Designing a minibinder against a cytochrome c domain-containing protein

This site on a cytochrome c domain-containing protein posed a mixed chemical problem. Histidines and aromatic rings lay among aliphatic side chains, positive charges and a glycine-rich loop, much of it outside regular helices. A binder had to cover the greasy surfaces without leaving polar groups buried and unpaired. The structures and effects on binding described here all came from computation, with no experiment behind them.

Target sequence: MKTVIILLSALFLTACFDSGDAQAKEENRTKLGKATFDKNCVSCHGKDARGTSTDWKRLLPNGKYPAPPLNGTAHAWHHSPKLLLNTINNGGVKLGGWMPAFKDKLTDKEKQATLDYLHSLWPKDIQQKYDARFK

Starting binder, 73 residues: GFFDGLDEEKYSDISSPATQDFLRNFVPPGAREAAKDDPYYRAVFQAAAELLKDASPEEREEILREAQAYIQI

Folding the sequences together gives this model.
């Protein structure tokens, strides 16, 4: 009787460790993504990627479009992971914008973590649409 | 806006002469290249080309301005 109880407890503890390791790795990627965003992106895209303008579709007084929100309220979530990553790498100048290029400033891990962080900000229905479309 | 609720299945073909003319005249080269693989850019650019067909001068300016905002990420 005592030996059977110990074996069952060990199985449950092992399962919890495996789940905890996967959750911790995802939290570490999201923490890296937020840190990367706050250091490199927030001055233009706003805190929590909310943007810094009341209307991202209107020109600023200086004749430039504001950096759009990236929190799911504008159009970033419609674009493929490839296009989003290419935009971080190459910036917006070839798209007619003014976003700087980050391919020489950020590592591949930091760029992907930034995209993972942005995805975590989106409403759940938008996350599900994005994942169904591009997964 | 002009592109709110855009149906990417309806606006999926950029091959028409009007849309090709729009791409050539108003879309930066990098965004034209991206439209080859990005369904949302294709939809925005085809829809913009269609809207311009019947646009007043004021509407034309607004359509072009809004389309430029949708290029930037």
């Amino acid at each position: 009787m005592k030996t059977v109880i110990i074996l069952l407890s060990a199985l449950f503890l092992t399962a919890c460790f495996d789940s905890g390791d996967a959750q911790a790795k995802e939290e570490n990627r999201t923490k890296l993504g937020k840190a990367t965003f706050d250091k490199n992106c927030v001055s233009c895209h706003g805190k929590d990627a909310r943007g810094t303008s009341t209307d991202w579709k209107r020109l600023l007084p200086n004749g430039k479009y504001p950096a759009p929100p990236l929190n799911g309220t504008a159009h970033a979530w419609h674009h493929s992971p490839k296009l989003l990553l290419n935009t971080i790498n190459n910036g917006g100048v070839k798209l007619g914008g003014w976003m700087p290029a980050f391919k020489d400033k950020l590592t591949d891990k930091e760029k992907q973590a930034t995209l993972d962080y942005l995805h975590s900000l989106w409403p759940k229905d938008i996350q599900q649409k994005y994942d169904a479309r591009f997964k | 806006g002009f592109f709110d609720g855009l149906d990417e299945e309806k606006y999926s073909d950029i091959s028409s002469p009007a849309t090709q003319d729009f791409l050539r005249n108003f879309v930066p080269p990098g965004a034209r290249e991206a439209a080859k693989d990005d369904p949302y850019y294709r939809a925005v650019f085809q829809a913009a080309a269609e809207l311009l067909k019947d646009a007043s001068p004021e509407e034309r300016e607004e359509i072009l301005r809004e389309a430029q905002a949708y290029i930037q990420i």

In the starting model, the binder's fourth helix and tail lay against the target's Trp56, Lys57, Tyr65 and His75, with binder Ile73 reaching target His79, Leu83, Leu84 and Thr87. Binder Tyr40 and Tyr41 covered the target's histidines, while binder Asp4, Glu8 and Asp37 formed salt bridges with target Lys57, Arg133 and Lys82, respectively. Each variant carried changes to the binder and was compared with the parent sequence, the best design up to that point.

A31I+E66A was predicted to bind far worse and was discarded. Binder Ala31 had only grazed target Lys94 and Leu95, while binder Glu66 had rested against target Lys57. Crowding by isoleucine or loss of a negative charge near the lysine could have been responsible, but no reliable model of the complex emerged.

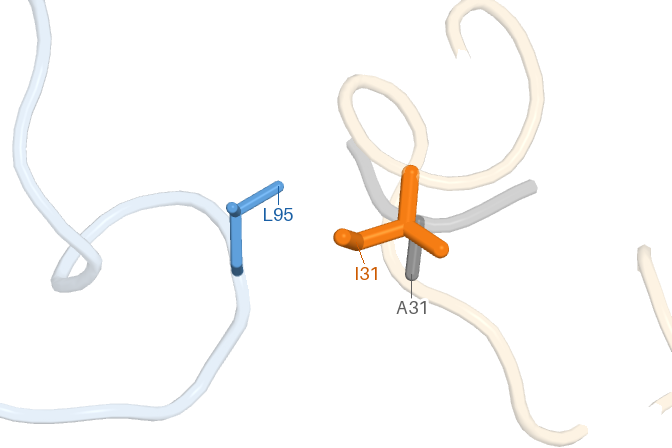
A31I is shown near target Leu95, with the old side chain gray, the new one orange and target residues blue. Each close-up shows one of several predicted models, with close polar atoms joined by dashes; only those that persist from model to model count as bonds in the text.

I71L outperformed the parent sequence in silico and replaced it. In the fourth helix, isoleucine had contacted target Leu95, whereas leucine lay against target Gly96. Binder Ala31 now packed against Leu95, although binder Tyr70 lost a backbone hydrogen bond and Ile73 lost some packing. Leucine branches farther from the backbone and suits helices better, which may have eased the fit against this loop.

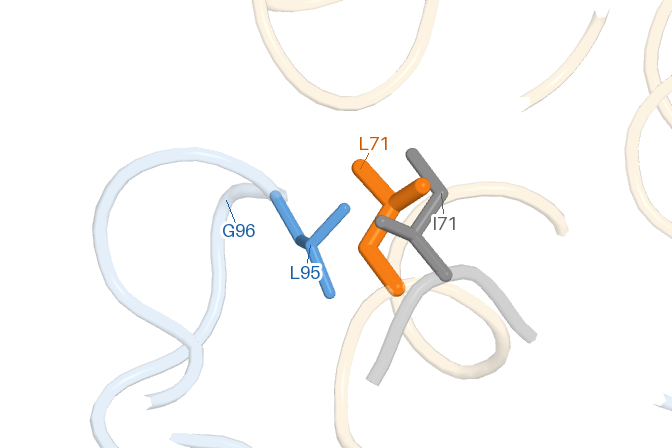
I71L is shown with target Leu95 and Gly96.

With L52Y+Q68A, predicted binding was stronger, and this became the parent sequence. Position 52, in the third helix, made no lasting target contact with either side chain. Ala68 kept glutamine's contact with target Tyr65, and binder Ile73 gained one with target His75. A methyl group apparently sufficed against the tyrosine ring, though neither change could be credited alone.

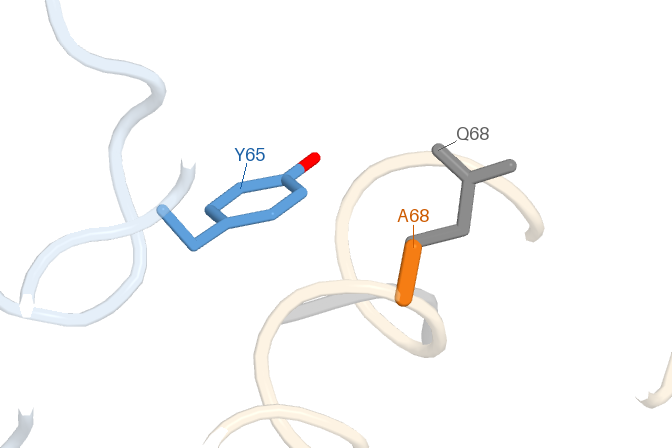
Q68A is shown with target Tyr65.

N25R+G30A was predicted to be highly damaging and was dropped. Position 25, in the first helix, had no persistent target contact before or after. In the second helix, Gly30 had made a backbone-to-backbone hydrogen bond with target Lys94, and alanine packed against that residue instead. Binder Ile73 also lost target His75. These modest shifts did not readily explain so large a decline.

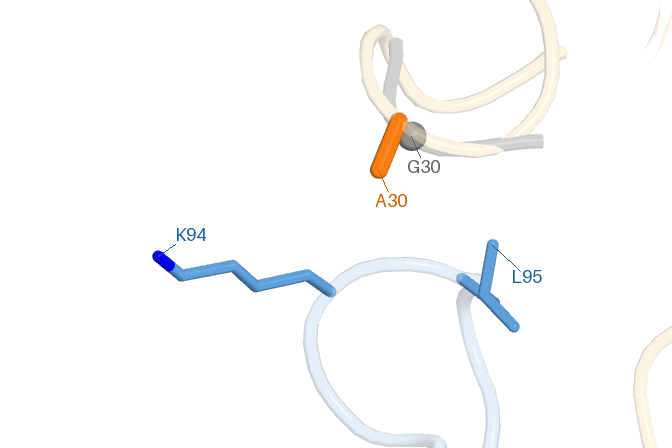
G30A is shown with target Lys94 and Leu95.

G1A+R65Y underperformed badly in silico, so the parent sequence stayed. Binder Gly1 had lain at the fringe of target Lys57, and binder Arg65 had formed a backbone hydrogen bond to target Tyr65. A rigid ring might have fitted poorly where flexible arginine had been, but without a dependable pose this remained conjecture.

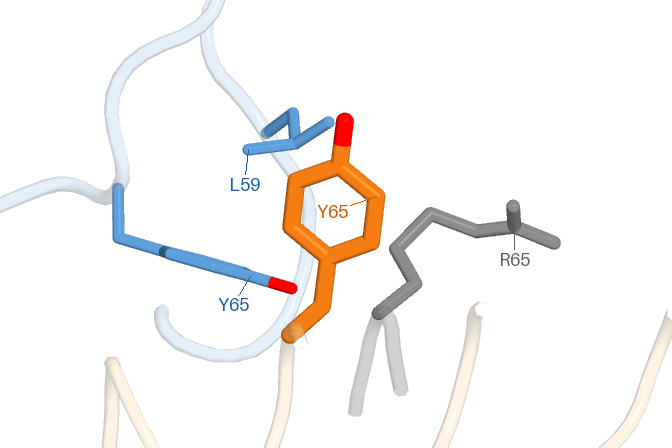
R65Y is shown with target Leu59 and Tyr65.

For G30A+P39K+Y40F+A47L, predicted binding was weaker, and none of the changes was kept. Ala30 again traded the hydrogen bond for packing. Pro39, in the third helix, had contacted target Phe134, whereas lysine merely brushed the like-charged target Arg133. Phe40 retained tyrosine's contacts with target His75, His78 and His79, and position 47 made no stable contact. The salt bridges from binder Asp4 and Asp37 disappeared, perhaps outweighing new contacts with target Tyr65.

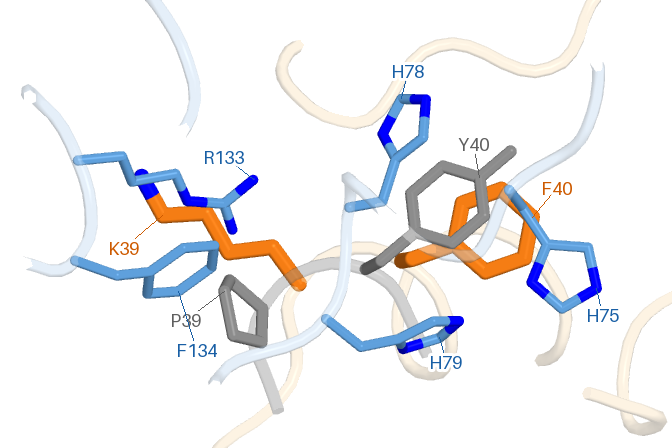
Y40F and P39K are shown with target His75, His78, His79, Arg133 and Phe134.

A47L alone was predicted to bind much worse and was rejected. Neither side chain at this third-helix position steadily touched the target, yet binder Asp4 and Glu66 lost their contacts with target Lys57, and binder Asp38 lost a hydrogen bond to target Ser80. The extra bulk may have disturbed the binder's own packing. Why the preceding variant, which also carried Leu47, suffered less was unclear.

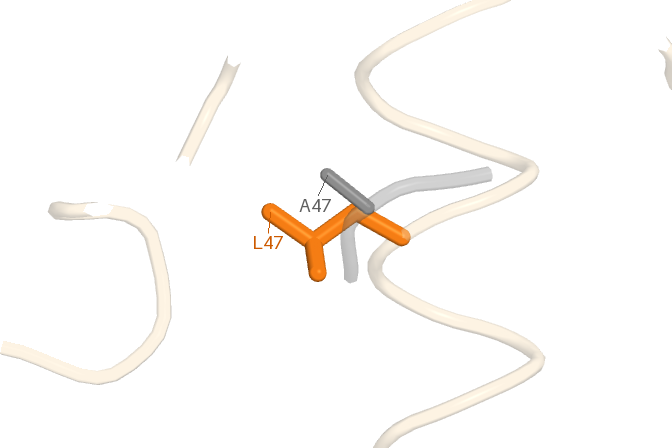
A47L is shown, with no target residue close enough to be drawn.

Y70G was predicted to be severely damaging and was not retained. The tyrosine, in the fourth helix, had packed against target Trp56, Lys57 and His75. Glycine offered only a backbone hydrogen bond to His75, and binder Glu66 also lost Lys57. This single change suggested that the broad aromatic surface mattered, although glycine could also have loosened the helix.

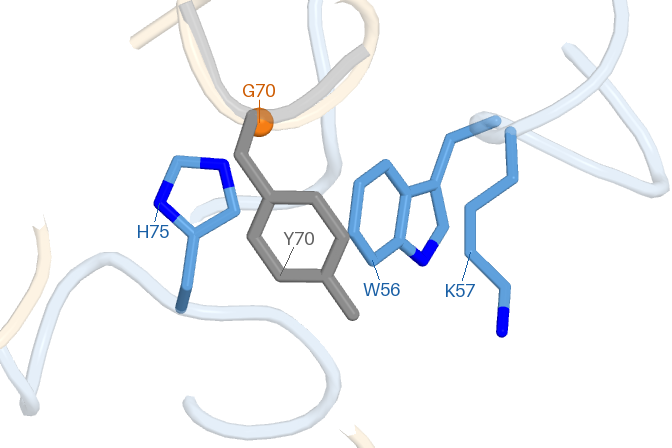
Y70G is shown with target Trp56, Lys57 and His75.

E9D+G30A+Y41W+Q46G was predicted to bind better and became the parent sequence. Positions 9 and 46 had no sustained target contacts in either form. Ala30 packed against target Lys94, and Trp41, in the third helix, kept tyrosine's partners, target His79 and Leu83. Binder Tyr70 regained its backbone hydrogen bond to target His75 and binder Ile73 reached target Leu84, while the Asp37 salt bridge was lost. The larger indole may have covered its patch more fully, but it was never tested alone. Ala30, present in two earlier declines, was evidently compatible with a gain.

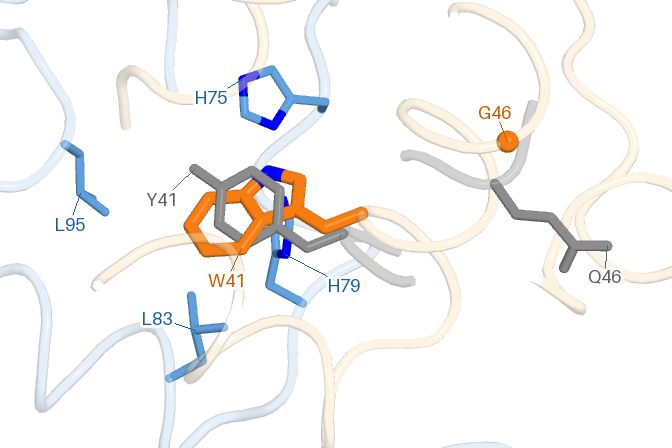
Y41W and Q46G are shown with target His75, His79, Leu83 and Leu95.

Predicted binding was far weaker for A30Y+A68F, which was set aside. The two alanines had sat against target Lys94 and Tyr65, respectively, and their replacement left no trustworthy pose. Either ring could have been too large for a place occupied by a methyl group.

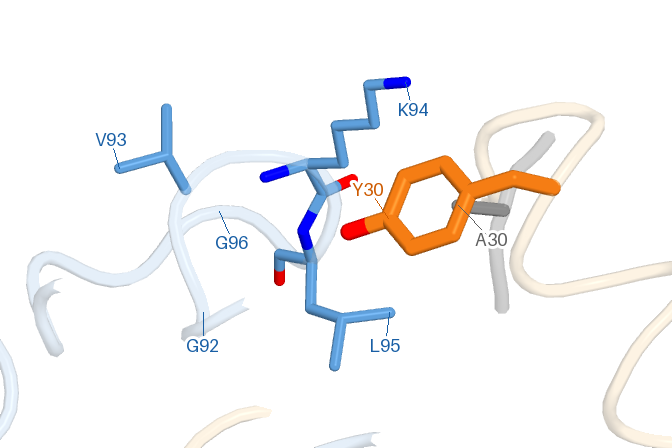
A30Y, with the variant laid onto the parent sequence's pose, is shown beside the target loop from Gly92 to Gly96.

A30D underperformed by a wide margin in silico, and alanine stayed. Aspartate still packed against target Lys94 but formed no salt bridge with it. Binder Gln72 exchanged packing on target Tyr65 for a hydrogen bond to its backbone, and binder Ile73 lost target Leu84. The carboxylate probably paid a cost for shedding water without finding a partner.

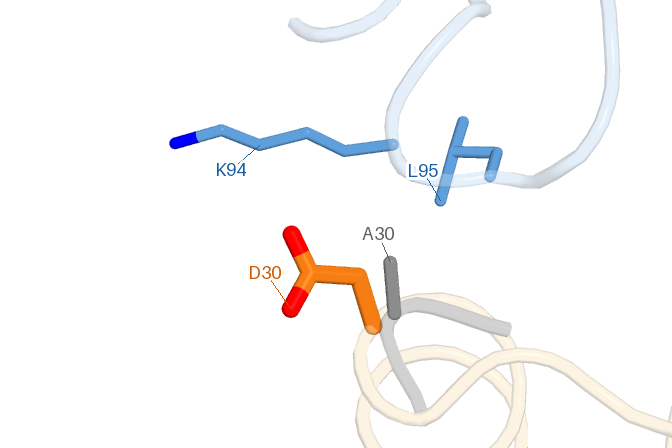
A30D is shown with target Lys94 and Leu95.

E8K+D38N+L64F+A69M was predicted to bind far worse and was abandoned. Binder Glu8 had paired with target Arg133, and binder Asp38 had hydrogen-bonded to target His79. In the fourth helix, Leu64 had skimmed target Tyr65, while Ala69 had nestled among target Trp56, Lys57 and Tyr65. Charge repulsion, an altered hydrogen bond and crowding were all plausible, with no credible pose to distinguish them.

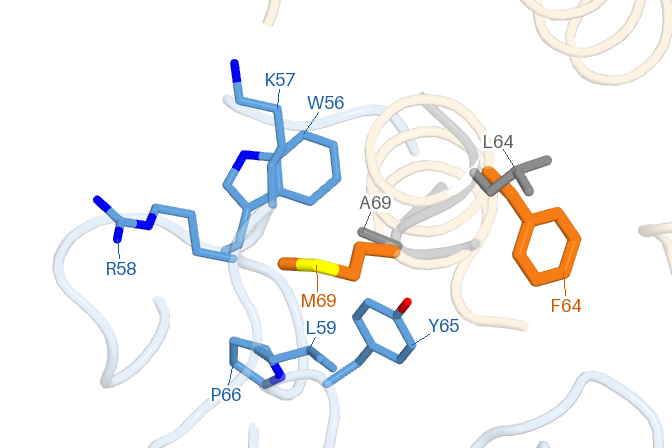
A69M and L64F, laid onto the parent sequence's pose, are shown with target residues including Trp56, Lys57 and Tyr65.

E66Y+Q72R was predicted to be damaging and was not carried forward. Tyr66 still lay against target Lys57 but lacked glutamate's charge. In the tail, Arg72 kept glutamine's contacts, added packing on target Pro68 and Gly97, and hydrogen-bonded to the backbone of target Gly96. However, binder Asp4 lost its salt bridge and binder Ile73 lost target Leu84. More contacts at one position did not ensure a better interface.

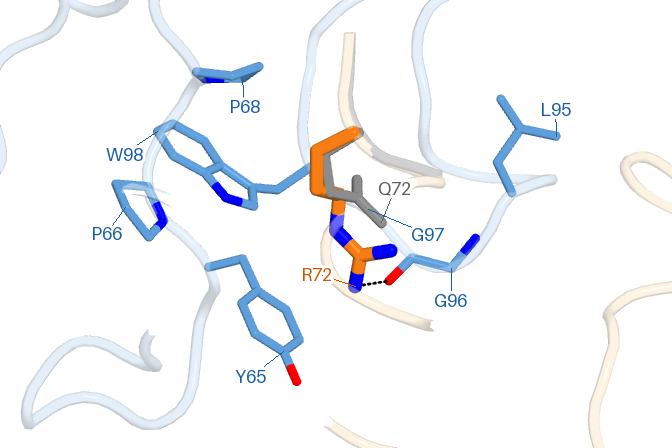
Q72R is shown with target residues including Tyr65, Pro68, Gly96 and Gly97.

D38N+Y70N+Q72I+I73W fell far below the parent sequence in silico and was discarded. It altered the hydrogen-bonding partner of target His79, removed the ring against target Trp56, made position 72 nonpolar and enlarged the residue lying among target His75, His79, Leu84 and Thr87. No convincing complex was modelled. The lost ring was a likely contributor, given Y70G.

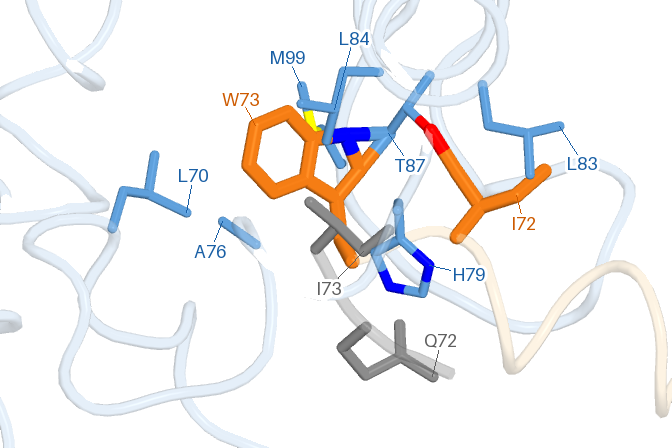
I73W and Q72I are shown with target residues including His79, Leu83, Leu84 and Thr87.

With A68V+L71A, predicted binding was much weaker, and the parent sequence remained. Binder Ala68 had contacted target Tyr65, while binder Leu71 by then only grazed target Leu95. The variant's placement was too uncertain to read, but valine's poor fit in helices or the loss of leucine's bulk could have unsettled the fourth helix.

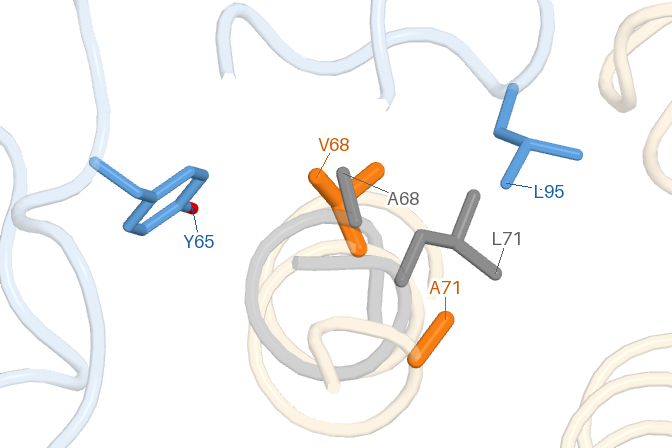
A68V and L71A are shown with target Tyr65 and Leu95.

G1W+L64F+R65V+A68L was predicted to be strongly damaging and was rejected. Gly1 had been marginally in contact with target Lys57, and the other three positions had faced target Tyr65. Again no reliable pose emerged. Crowding near that tyrosine was possible, as in the other variants that enlarged Ala68, though none isolated that position.

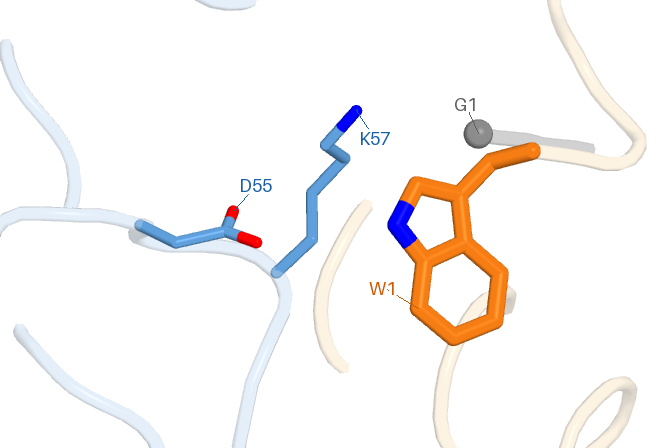
G1W, laid onto the parent sequence's pose, is shown with target Asp55 and Lys57.

The best design overall carried E9D+G30A+Y41W+Q46G+L52Y+Q68A+I71L. It was predicted to bind far better than the starting binder, and its interface was modelled with confidence.

Final binder: GFFDGLDEDKYSDISSPATQDFLRNFVPPAAREAAKDDPYWRAVFGAAAELYKDASPEEREEILREAAAYLQI

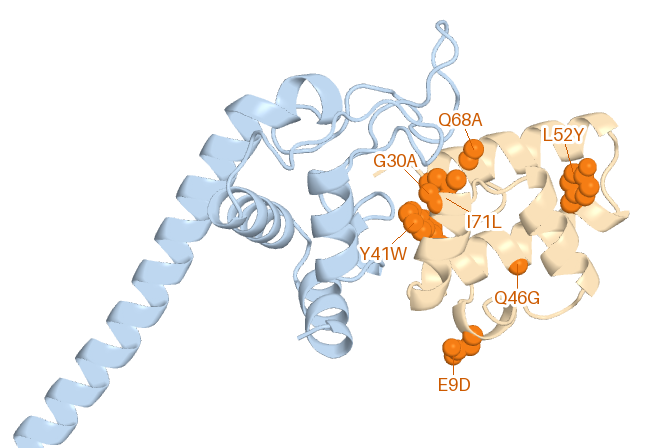
The final complex is shown with the target pale blue, the binder pale orange and the side chains that differ from the start as orange spheres.

The predictions favored a binder with aromatic Tyr70 against target Trp56, Lys57 and His75, and leucine over isoleucine at position 71. The best model also placed binder rings at 40 and 41 over target His75, His78, His79 and Leu83, and aliphatic Ile73 beside target Leu84 and Thr87. Small binder residues sat at 30, against target Lys94, and at 68 and 69, against target Tyr65, flanked by backbone hydrogen bonds from Arg65 and Gln72. Acidic binder residues at 4, 66, 8 and 38 complemented target Lys57, Arg133 and His79, although none was tested alone.

The clearest things to avoid, judging from the predictions, were stripping the side chain from position 70, placing aspartate at 30 and enlarging Ala47 to leucine, even away from the interface. Added bulk at 64, 68 or 69 and removal of acids at 8, 38 or 66 also accompanied weaker predicted binding, but only in combination with other changes.